Student: Which surface of the target does this nanobody cover?

Tutor: It lies across a helix and the neighbouring strands and loop of an acylphosphatase from an unclassified Bacteriovorax. All structures and binding outcomes here are computed, not measured.

Student: The target sequence is: MKVSFYVYGRVQAVMFRKTFCYGAIARKLEAGATNDRQNRERVLCSVCGDSDNIQQFLEELQTLDTLNSWGAKVLNIEVLEEFHDLEKHEITTTNVDHKPRTQDIEFFL
The starting binder is: QVQLQESGGGLVQAGGSLRLSCAASGRTSSIWRMGWFRKAPGKEREFVAAIFWRSGRTYYADSVKGRFAFSRDNAKNTVYLQMNSLKPEDTAVYYCVAKELIPGGGGIYRAIEYWGQGTQVTVSS

Computed backbone of the complex, before any changes:
Amino acid sequence: MKVSFYVYGRVQAVMFRKTFCYGAIARKLEAGATNDRQNRERVLCSVCGDSDNIQQFLEELQTLDTLNSWGAKVLNIEVLEEFHDLEKHEITTTNVDHKPRTQDIEFFL
Amino acid sequence: QVQLQESGGGLVQAGGSLRLSCAASGRTSSIWRMGWFRKAPGKEREFVAAIFWRSGRTYYADSVKGRFAFSRDNAKNTVYLQMNSLKPEDTAVYYCVAKELIPGGGGIYRAIEYWGQGTQVTVSS
């Protein structure tokens, strides 16, 4: 299964993209996320993998009260008609460990 | 195709209760999420509550948390919205909405939404 979508909410400047990719890795999914520079309330996301795992992951994104200790929260998901390739994303499940870890953050996703 | 039929709307006094029903028919095996939206005069459509079909996970708009409860009956392909402690502000047409995730070419999934015709809920003071 491949799907691209926008997440809306408190999703920029709160470590959302890292939180998202670590959550995807924990669920054996490949993923990527890119901040929308023109809309600070949304992030472009892509996920590939097992369809049941993806559907459960999307449910958890929408139902968790907060995604990390910095208050990342998804209020809505908009599924797109086209797929945005994983390698074109800013933060991916492939490169997330190459970025400096922010001190004093907990991931709940 | 999925067809949705709402029922259970009506007139009730503030503090009262109503139970909305939405029966799904047609090809229901691909439903991912069912939910309720409402439209009051002069306002945009507003999310109320949703349930993920397979897992049974629910979530609510802040304005209805603790007052409304979502449930389902899988044997009847029906979801329910129990609305308690109703306020005049809850007056609206309530729409049942189903979302499918469907495969396209190359394994790329898309979403399709189905909307019911709506049921009127009126809360008098």
């Amino acid at each position: 299964m491949k799907v691209s979508f926008y997440v809306y909410g408190r999703v920029q400047a709160v470590m959302f993209r890292k939180t998202f990719c670590y959550g995807a890795i924990a669920r054996k999914l490949e993923a990527g996320a890119t901040n929308d520079r023109q809309n600070r309330e949304r992030v472009l996301c892509s996920v590939c993998g097992d369809s049941d795992n993806i559907q459960q992951f999307l449910e958890e994104l929408q139902t968790l009260d907060t995604l990390n200790s910095w208050g990342a929260k998804v209020l809505n998901i908009e599924v797109l008609e086209e797929f945005h390739d994983l390698e074109k994303h800013e933060i991916t499940t492939t490169n997330v460990d190459h970025k400096p870890r922010t001190q004093d953050i907990e991931f709940f996703l | 195709q999925v067809q949705l039929q709402e029922s259970g709307g009506g007139l009730v006094q503030a503090g009262g209760s109503l139970r909305l029903s939405c029966a799904a028919s047609g090809r229901t095996s691909s439903i991912w999420r069912m939910g309720w939206f409402r439209k009051a005069p002069g306002k945009e459509r507003e999310f109320v509550a949703a349930i993920f079909w397979r897992s049974g996970r629910t979530y609510y708009a802040d304005s209805v948390k603790g007052r409304f409860a979502f449930s389902r009956d899988n044997a009847k392909n029906t979801v329910y919205l129990q609305m308690n402690s109703l306020k005049p502000e809850d007056t609206a047409v309530y729409y049942c909405v189903a979302k499918e995730l469907i495969p396209g070419g190359g394994g790329i999934y898309r979403a399709i939404e189905y909307w019911g015709q709506g049921t009127q809920v009126t809360v008098s003071s």
With each chain numbered sequentially, what does the binder edit I to Q at position 108 do?

Tutor: Predicted affinity decreases sharply. In CDR3, I108 rests against target K2 and F83. Losing that hydrophobic contact may be costly in this setting, but the variant has no reliable pose to confirm it. The starting sequence remains the working design.

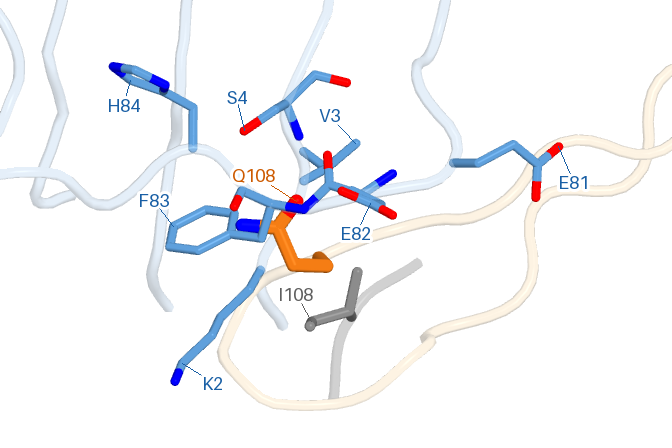
I to Q at position 108, overlaid on the earlier pose near target K2 and F83, with the old side chain gray, the new one orange and target residues blue. Each close-up shows one of several predicted models, with close polar atoms joined by dashes; only those that persist from model to model count as bonds in the text.

Student: What about R to K at position 57?

Tutor: The variant is predicted to bind much more weakly. R57 in CDR2 lies against target E60 and forms a salt bridge with it. Lysine keeps the charge, yet the binder cannot be placed reliably, suggesting that arginine's reach or broad charged tip matters.

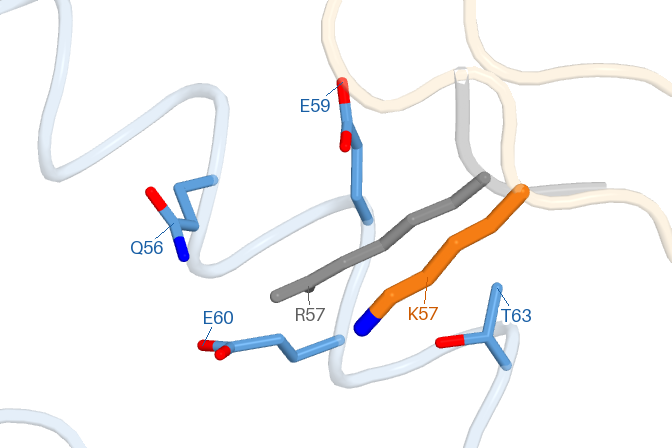
R to K at position 57, beside target E59, E60 and T63.

Student: And F to L at position 52 with S to T at position 55?

Tutor: Predicted affinity is far lower. F52 covers E59, Q62 and T63 on the target helix, while S55 hydrogen-bonds to E59. Leucine may cover less than the flat ring, but the new pose is uncertain and the edits cannot be separated.

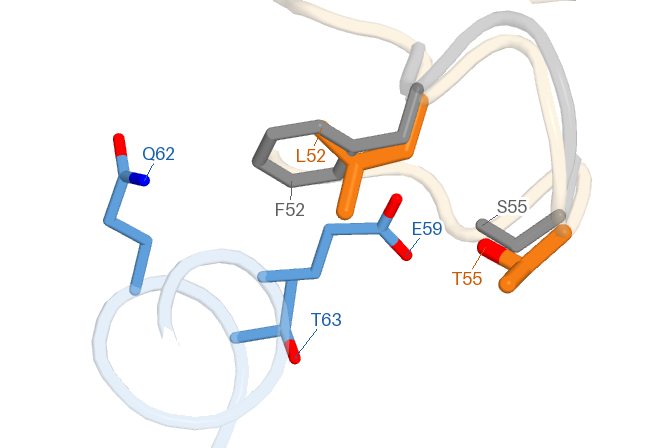
F to L at position 52 and S to T at position 55, overlaid on the earlier pose by target E59, Q62 and T63.

Student: How do G to P at position 107 and R to L at position 110 fare?

Tutor: Predicted affinity decreases greatly, and no dependable pose emerges. G107 makes a backbone hydrogen bond with target K2, and R110 forms a salt bridge with target E81. Proline restricts the backbone and leucine removes the charge, so either could be responsible.

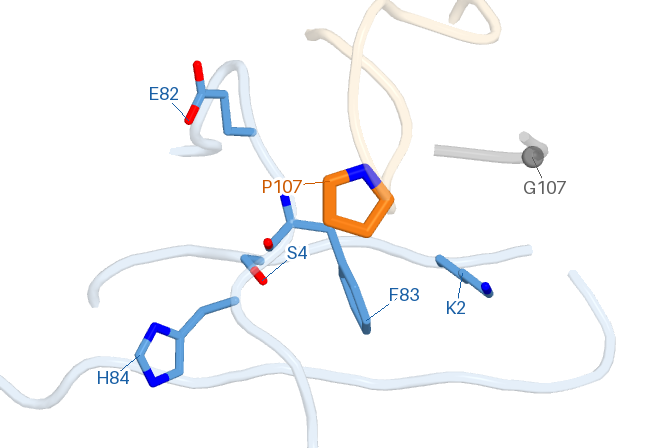
G to P at position 107, overlaid on the earlier pose near target K2 and F83.

Student: What comes of S to H at position 55 with Y to N at position 59?

Tutor: This pair is predicted to bind far more weakly. Before the edits, S55 bonds to target E59, while Y59 bonds to target Q62 and touches T63. Histidine may crowd its site or asparagine may fall short, but the new contacts are unresolved.

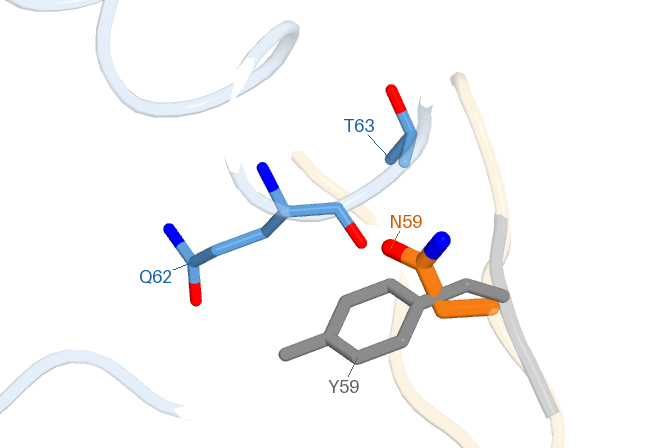
Y to N at position 59, overlaid on the earlier pose beside target Q62 and T63.

Student: And L to M at position 101?

Tutor: Predicted affinity is much lower. L101 in CDR3 leans on target Q55, whereas the methionine variant has no trustworthy placement. Both are hydrophobic, so leucine's branched shape may be what suits this spot.

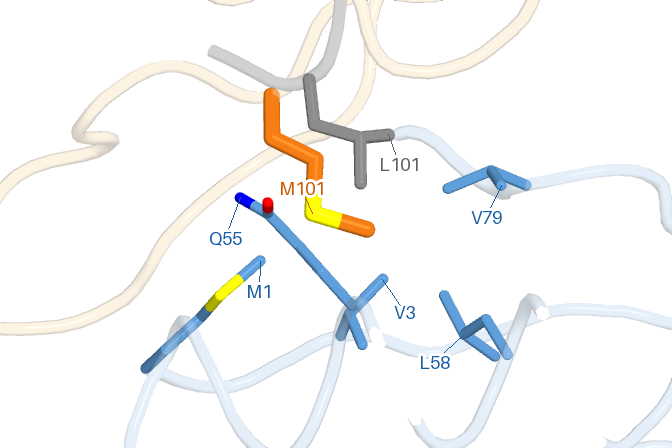
L to M at position 101, among target Q55, L58 and V79.

Student: What happens with R to I at position 57 and G to F at position 107?

Tutor: The binder is predicted to bind much more weakly. Isoleucine cannot keep the salt bridge to target E60, and phenylalanine adds bulk at the backbone bond to target K2. Without a reliable pose, both remain possible causes.

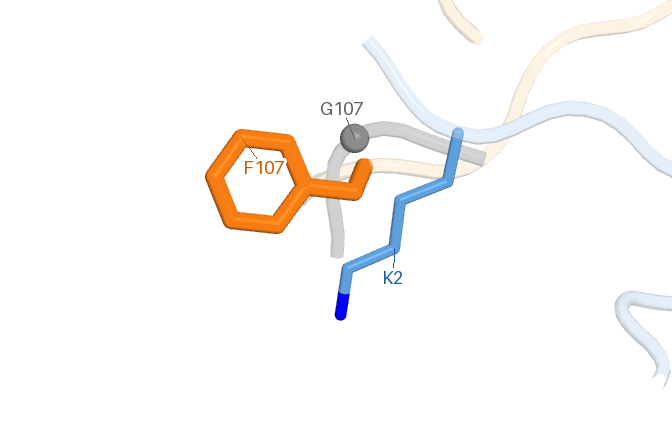
G to F at position 107, overlaid on the earlier pose next to target K2.

Student: How about S to T at position 55 with Y to P at position 109?

Tutor: Predicted affinity decreases steeply, so the working design is still the starting one. Y109 touches target M1 and pairs its backbone with K2. Proline lacks an amide hydrogen and could break that pairing, though the pose is uncertain and threonine might also disturb the bond to target E59.

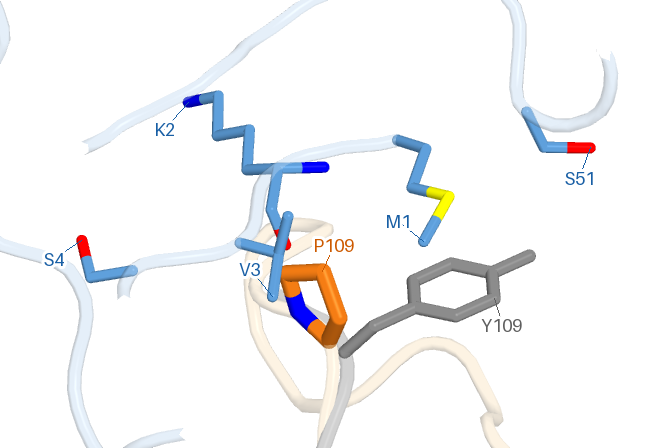
Y to P at position 109, overlaid on the earlier pose by target M1, K2 and V3.

Student: What do G to N at position 107 and Y to L at position 109 give?

Tutor: The variant is predicted to bind more tightly and becomes the working design. Both positions keep their backbone bonds to target K2. L109 retains target M1 and adds V3 and I54, while binder N107 and P103 also meet M1. Leucine plausibly suits this hydrophobic patch, although this trial alone cannot divide the credit.

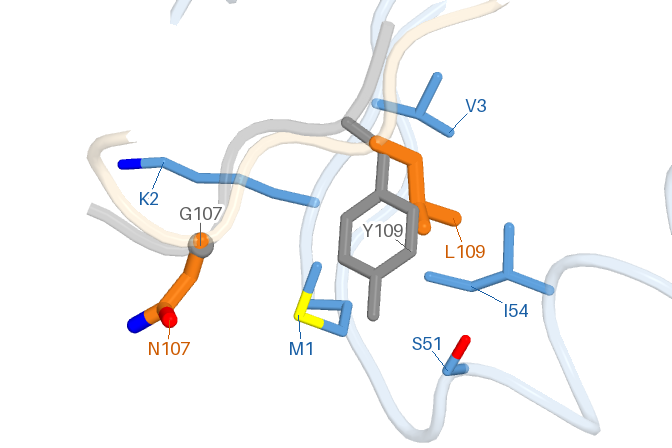
G to N at position 107 and Y to L at position 109, with target M1, K2, V3 and I54.

Student: From there, what about L to G at position 101 and A to D at position 111?

Tutor: Predicted affinity is far lower, and the pose is unresolved. Glycine removes the side chain that meets target Q55, and aspartate puts a charge where alanine touches the target's nonpolar V79. Either could explain the loss.

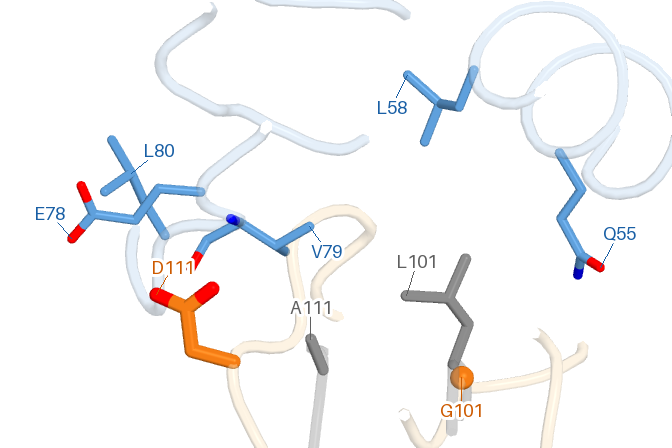
L to G at position 101 and A to D at position 111, overlaid on the earlier pose near target Q55, L58 and V79.

Student: And F to Y at position 52 with L to F at position 109?

Tutor: Predicted affinity is about the same, so neither is kept. Y52 preserves the helix contacts and adds a hydrogen bond to target Q62. F109 additionally reaches target S51 and Q55, and binder L101 picks up target V79. The extra contacts bring no clear benefit.

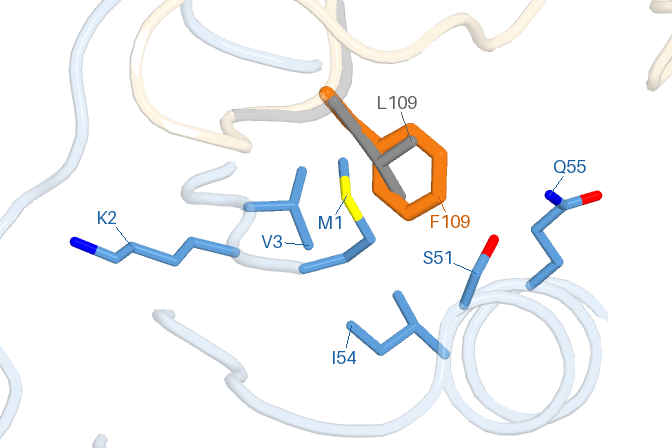
L to F at position 109, among target M1, V3, S51, I54 and Q55.

Student: What does S to I at position 55 do alone?

Tutor: It is predicted to bind about as tightly, and serine stays. I55 makes a backbone hydrogen bond to target E59 and lies against E59, E60 and T63. Binder I31 and R54 gain bonds to target Q55, and W32 meets target V79. Serine's hydroxyl therefore seems dispensable.

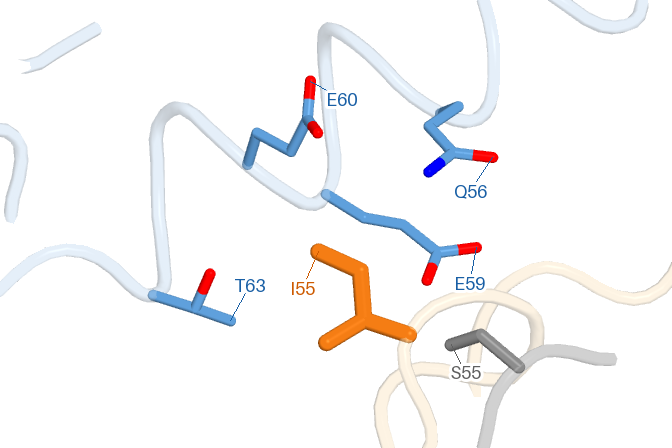
S to I at position 55, beside target E59, E60 and T63.

Student: What about G to P at position 105 with I to Q at position 108?

Tutor: Predicted affinity increases, and both enter the working design. Q108 keeps isoleucine's contacts with target K2 and F83 and adds hydrogen bonds to the backbone of target L80 and E81. Position 105 has no lasting target contact before or after, though proline may stiffen the loop. The same glutamine fares badly in the first trial, so its value seems to depend on P105, N107 or L109.

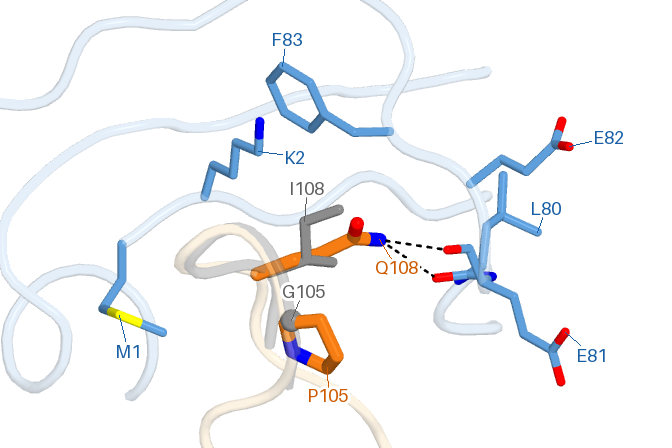
G to P at position 105 and I to Q at position 108, with target K2, L80, E81 and F83.

Student: How do F to V at position 52 and K to L at position 99 turn out?

Tutor: The variant is predicted to bind far more weakly. V52 touches target E59 but loses Q62 and T63, and binder R57 trades its E60 salt bridge for contact with T63. K99 only grazes target I77, and L99 makes no consistent contact. Losing the ring is the likelier cause, though it is not isolated.

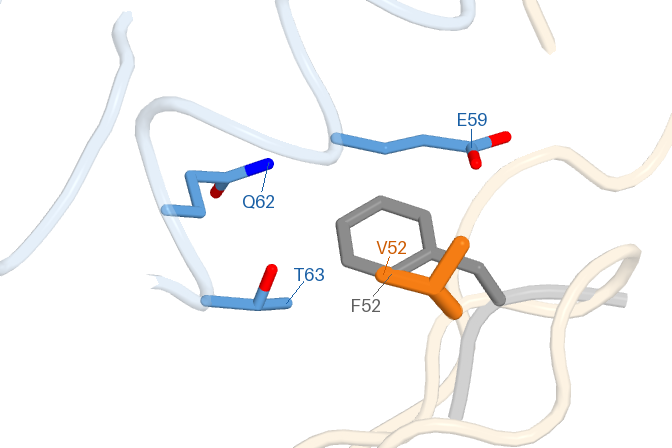
F to V at position 52, facing target E59, Q62 and T63.

Student: And Y to F at position 59?

Tutor: Predicted affinity hardly changes, and tyrosine stays. Y59 here contacts target Q62 and T63, while F59 keeps only T63. That suggests the hydroxyl contributes little.

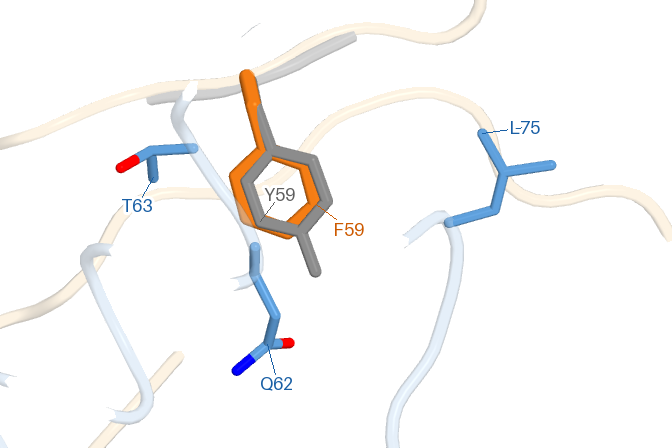
Y to F at position 59, near target Q62, T63 and L75.

Student: What does R to E at position 33 do?

Tutor: Predicted affinity is higher, and the edit joins the working design. R33 in CDR1 hydrogen-bonds to target Q62, which E33 merely brushes, and binder W32 loses its contact with target Q55. These contacts do not explain the gain.

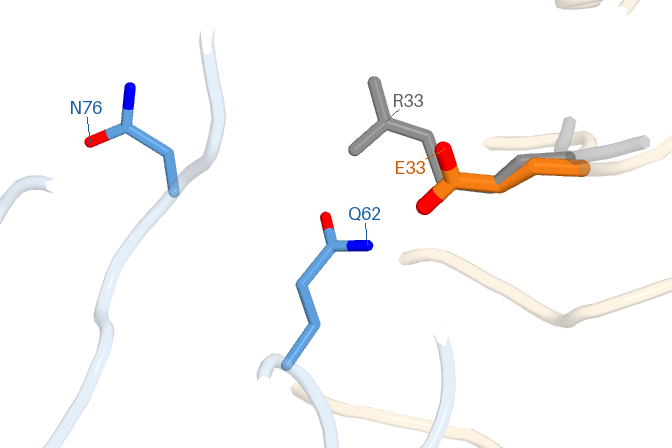
R to E at position 33, near target Q62 and N76.

Student: What about L to Y at position 109?

Tutor: Predicted affinity decreases, so leucine stays. Tyrosine keeps the contacts with target M1, K2, V3 and I54, and also touches and bonds to Q55. However, binder L101 loses target Q55, and Q108 loses its bond to target L80. Since phenylalanine is tolerated in an earlier pair, the hydroxyl may be what unsettles the neighbours.

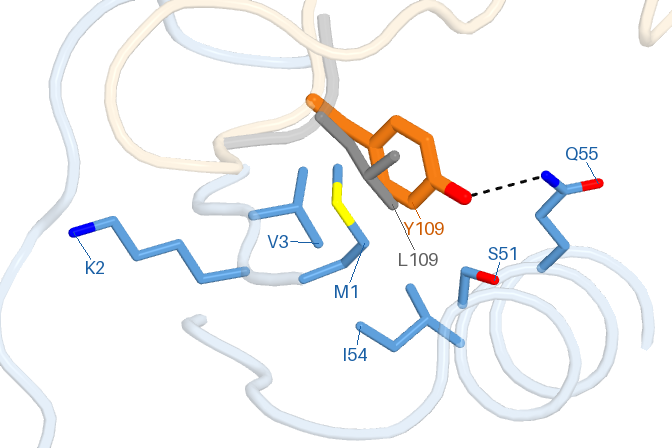
L to Y at position 109, among target M1, V3, I54 and Q55.

Student: Where does that leave the working design?

Tutor: It is the best overall, with this sequence: QVQLQESGGGLVQAGGSLRLSCAASGRTSSIWEMGWFRKAPGKEREFVAAIFWRSGRTYYADSVKGRFAFSRDNAKNTVYLQMNSLKPEDTAVYYCVAKELIPGPGNQLRAIEYWGQGTQVTVSS
It carries E33, P105, N107, Q108 and L109, has a confidently modelled interface, and is predicted to bind much more tightly than the start.

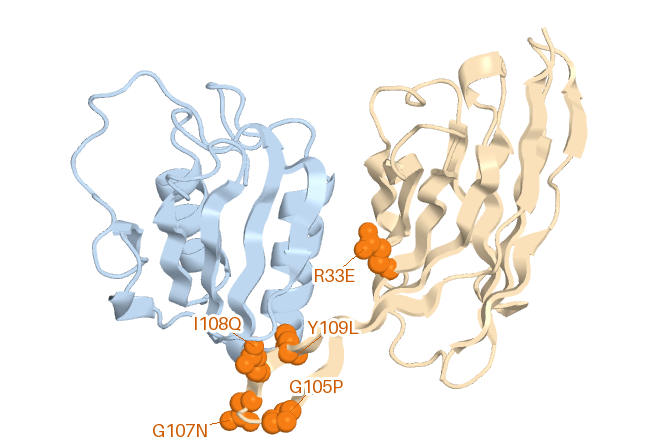
The whole final complex, with the target pale blue, the binder pale orange and side chains that differ from the start as orange spheres.

Student: So what does this target want from a binder?

Tutor: The predictions favor two anchoring regions. In CDR3, positions 107 and 109 pair their backbones with target K2. Leucine at 109 suits the hydrophobic M1, V3 and I54 better than tyrosine does. Glutamine at 108 reaches the target backbone at L80 and E81, but is favored only alongside the other loop edits. Leucine is preferred at 101, against target Q55, and a small nonpolar alanine remains at 111, against V79.

In CDR2, they favor an aromatic ring at 52 over target E59, Q62 and T63, and arginine at 57 for E60. Binder position 59 accepts tyrosine or phenylalanine, and 55 accepts serine or isoleucine. In CDR1, glutamate is favored over arginine at 33, for unclear reasons.

They argue against even conservative replacements of binder R57 and L101. With less certainty, because the evidence comes from paired edits, they also discourage proline at 107 or 109, smaller aliphatic side chains at 52, and a negative charge at 111.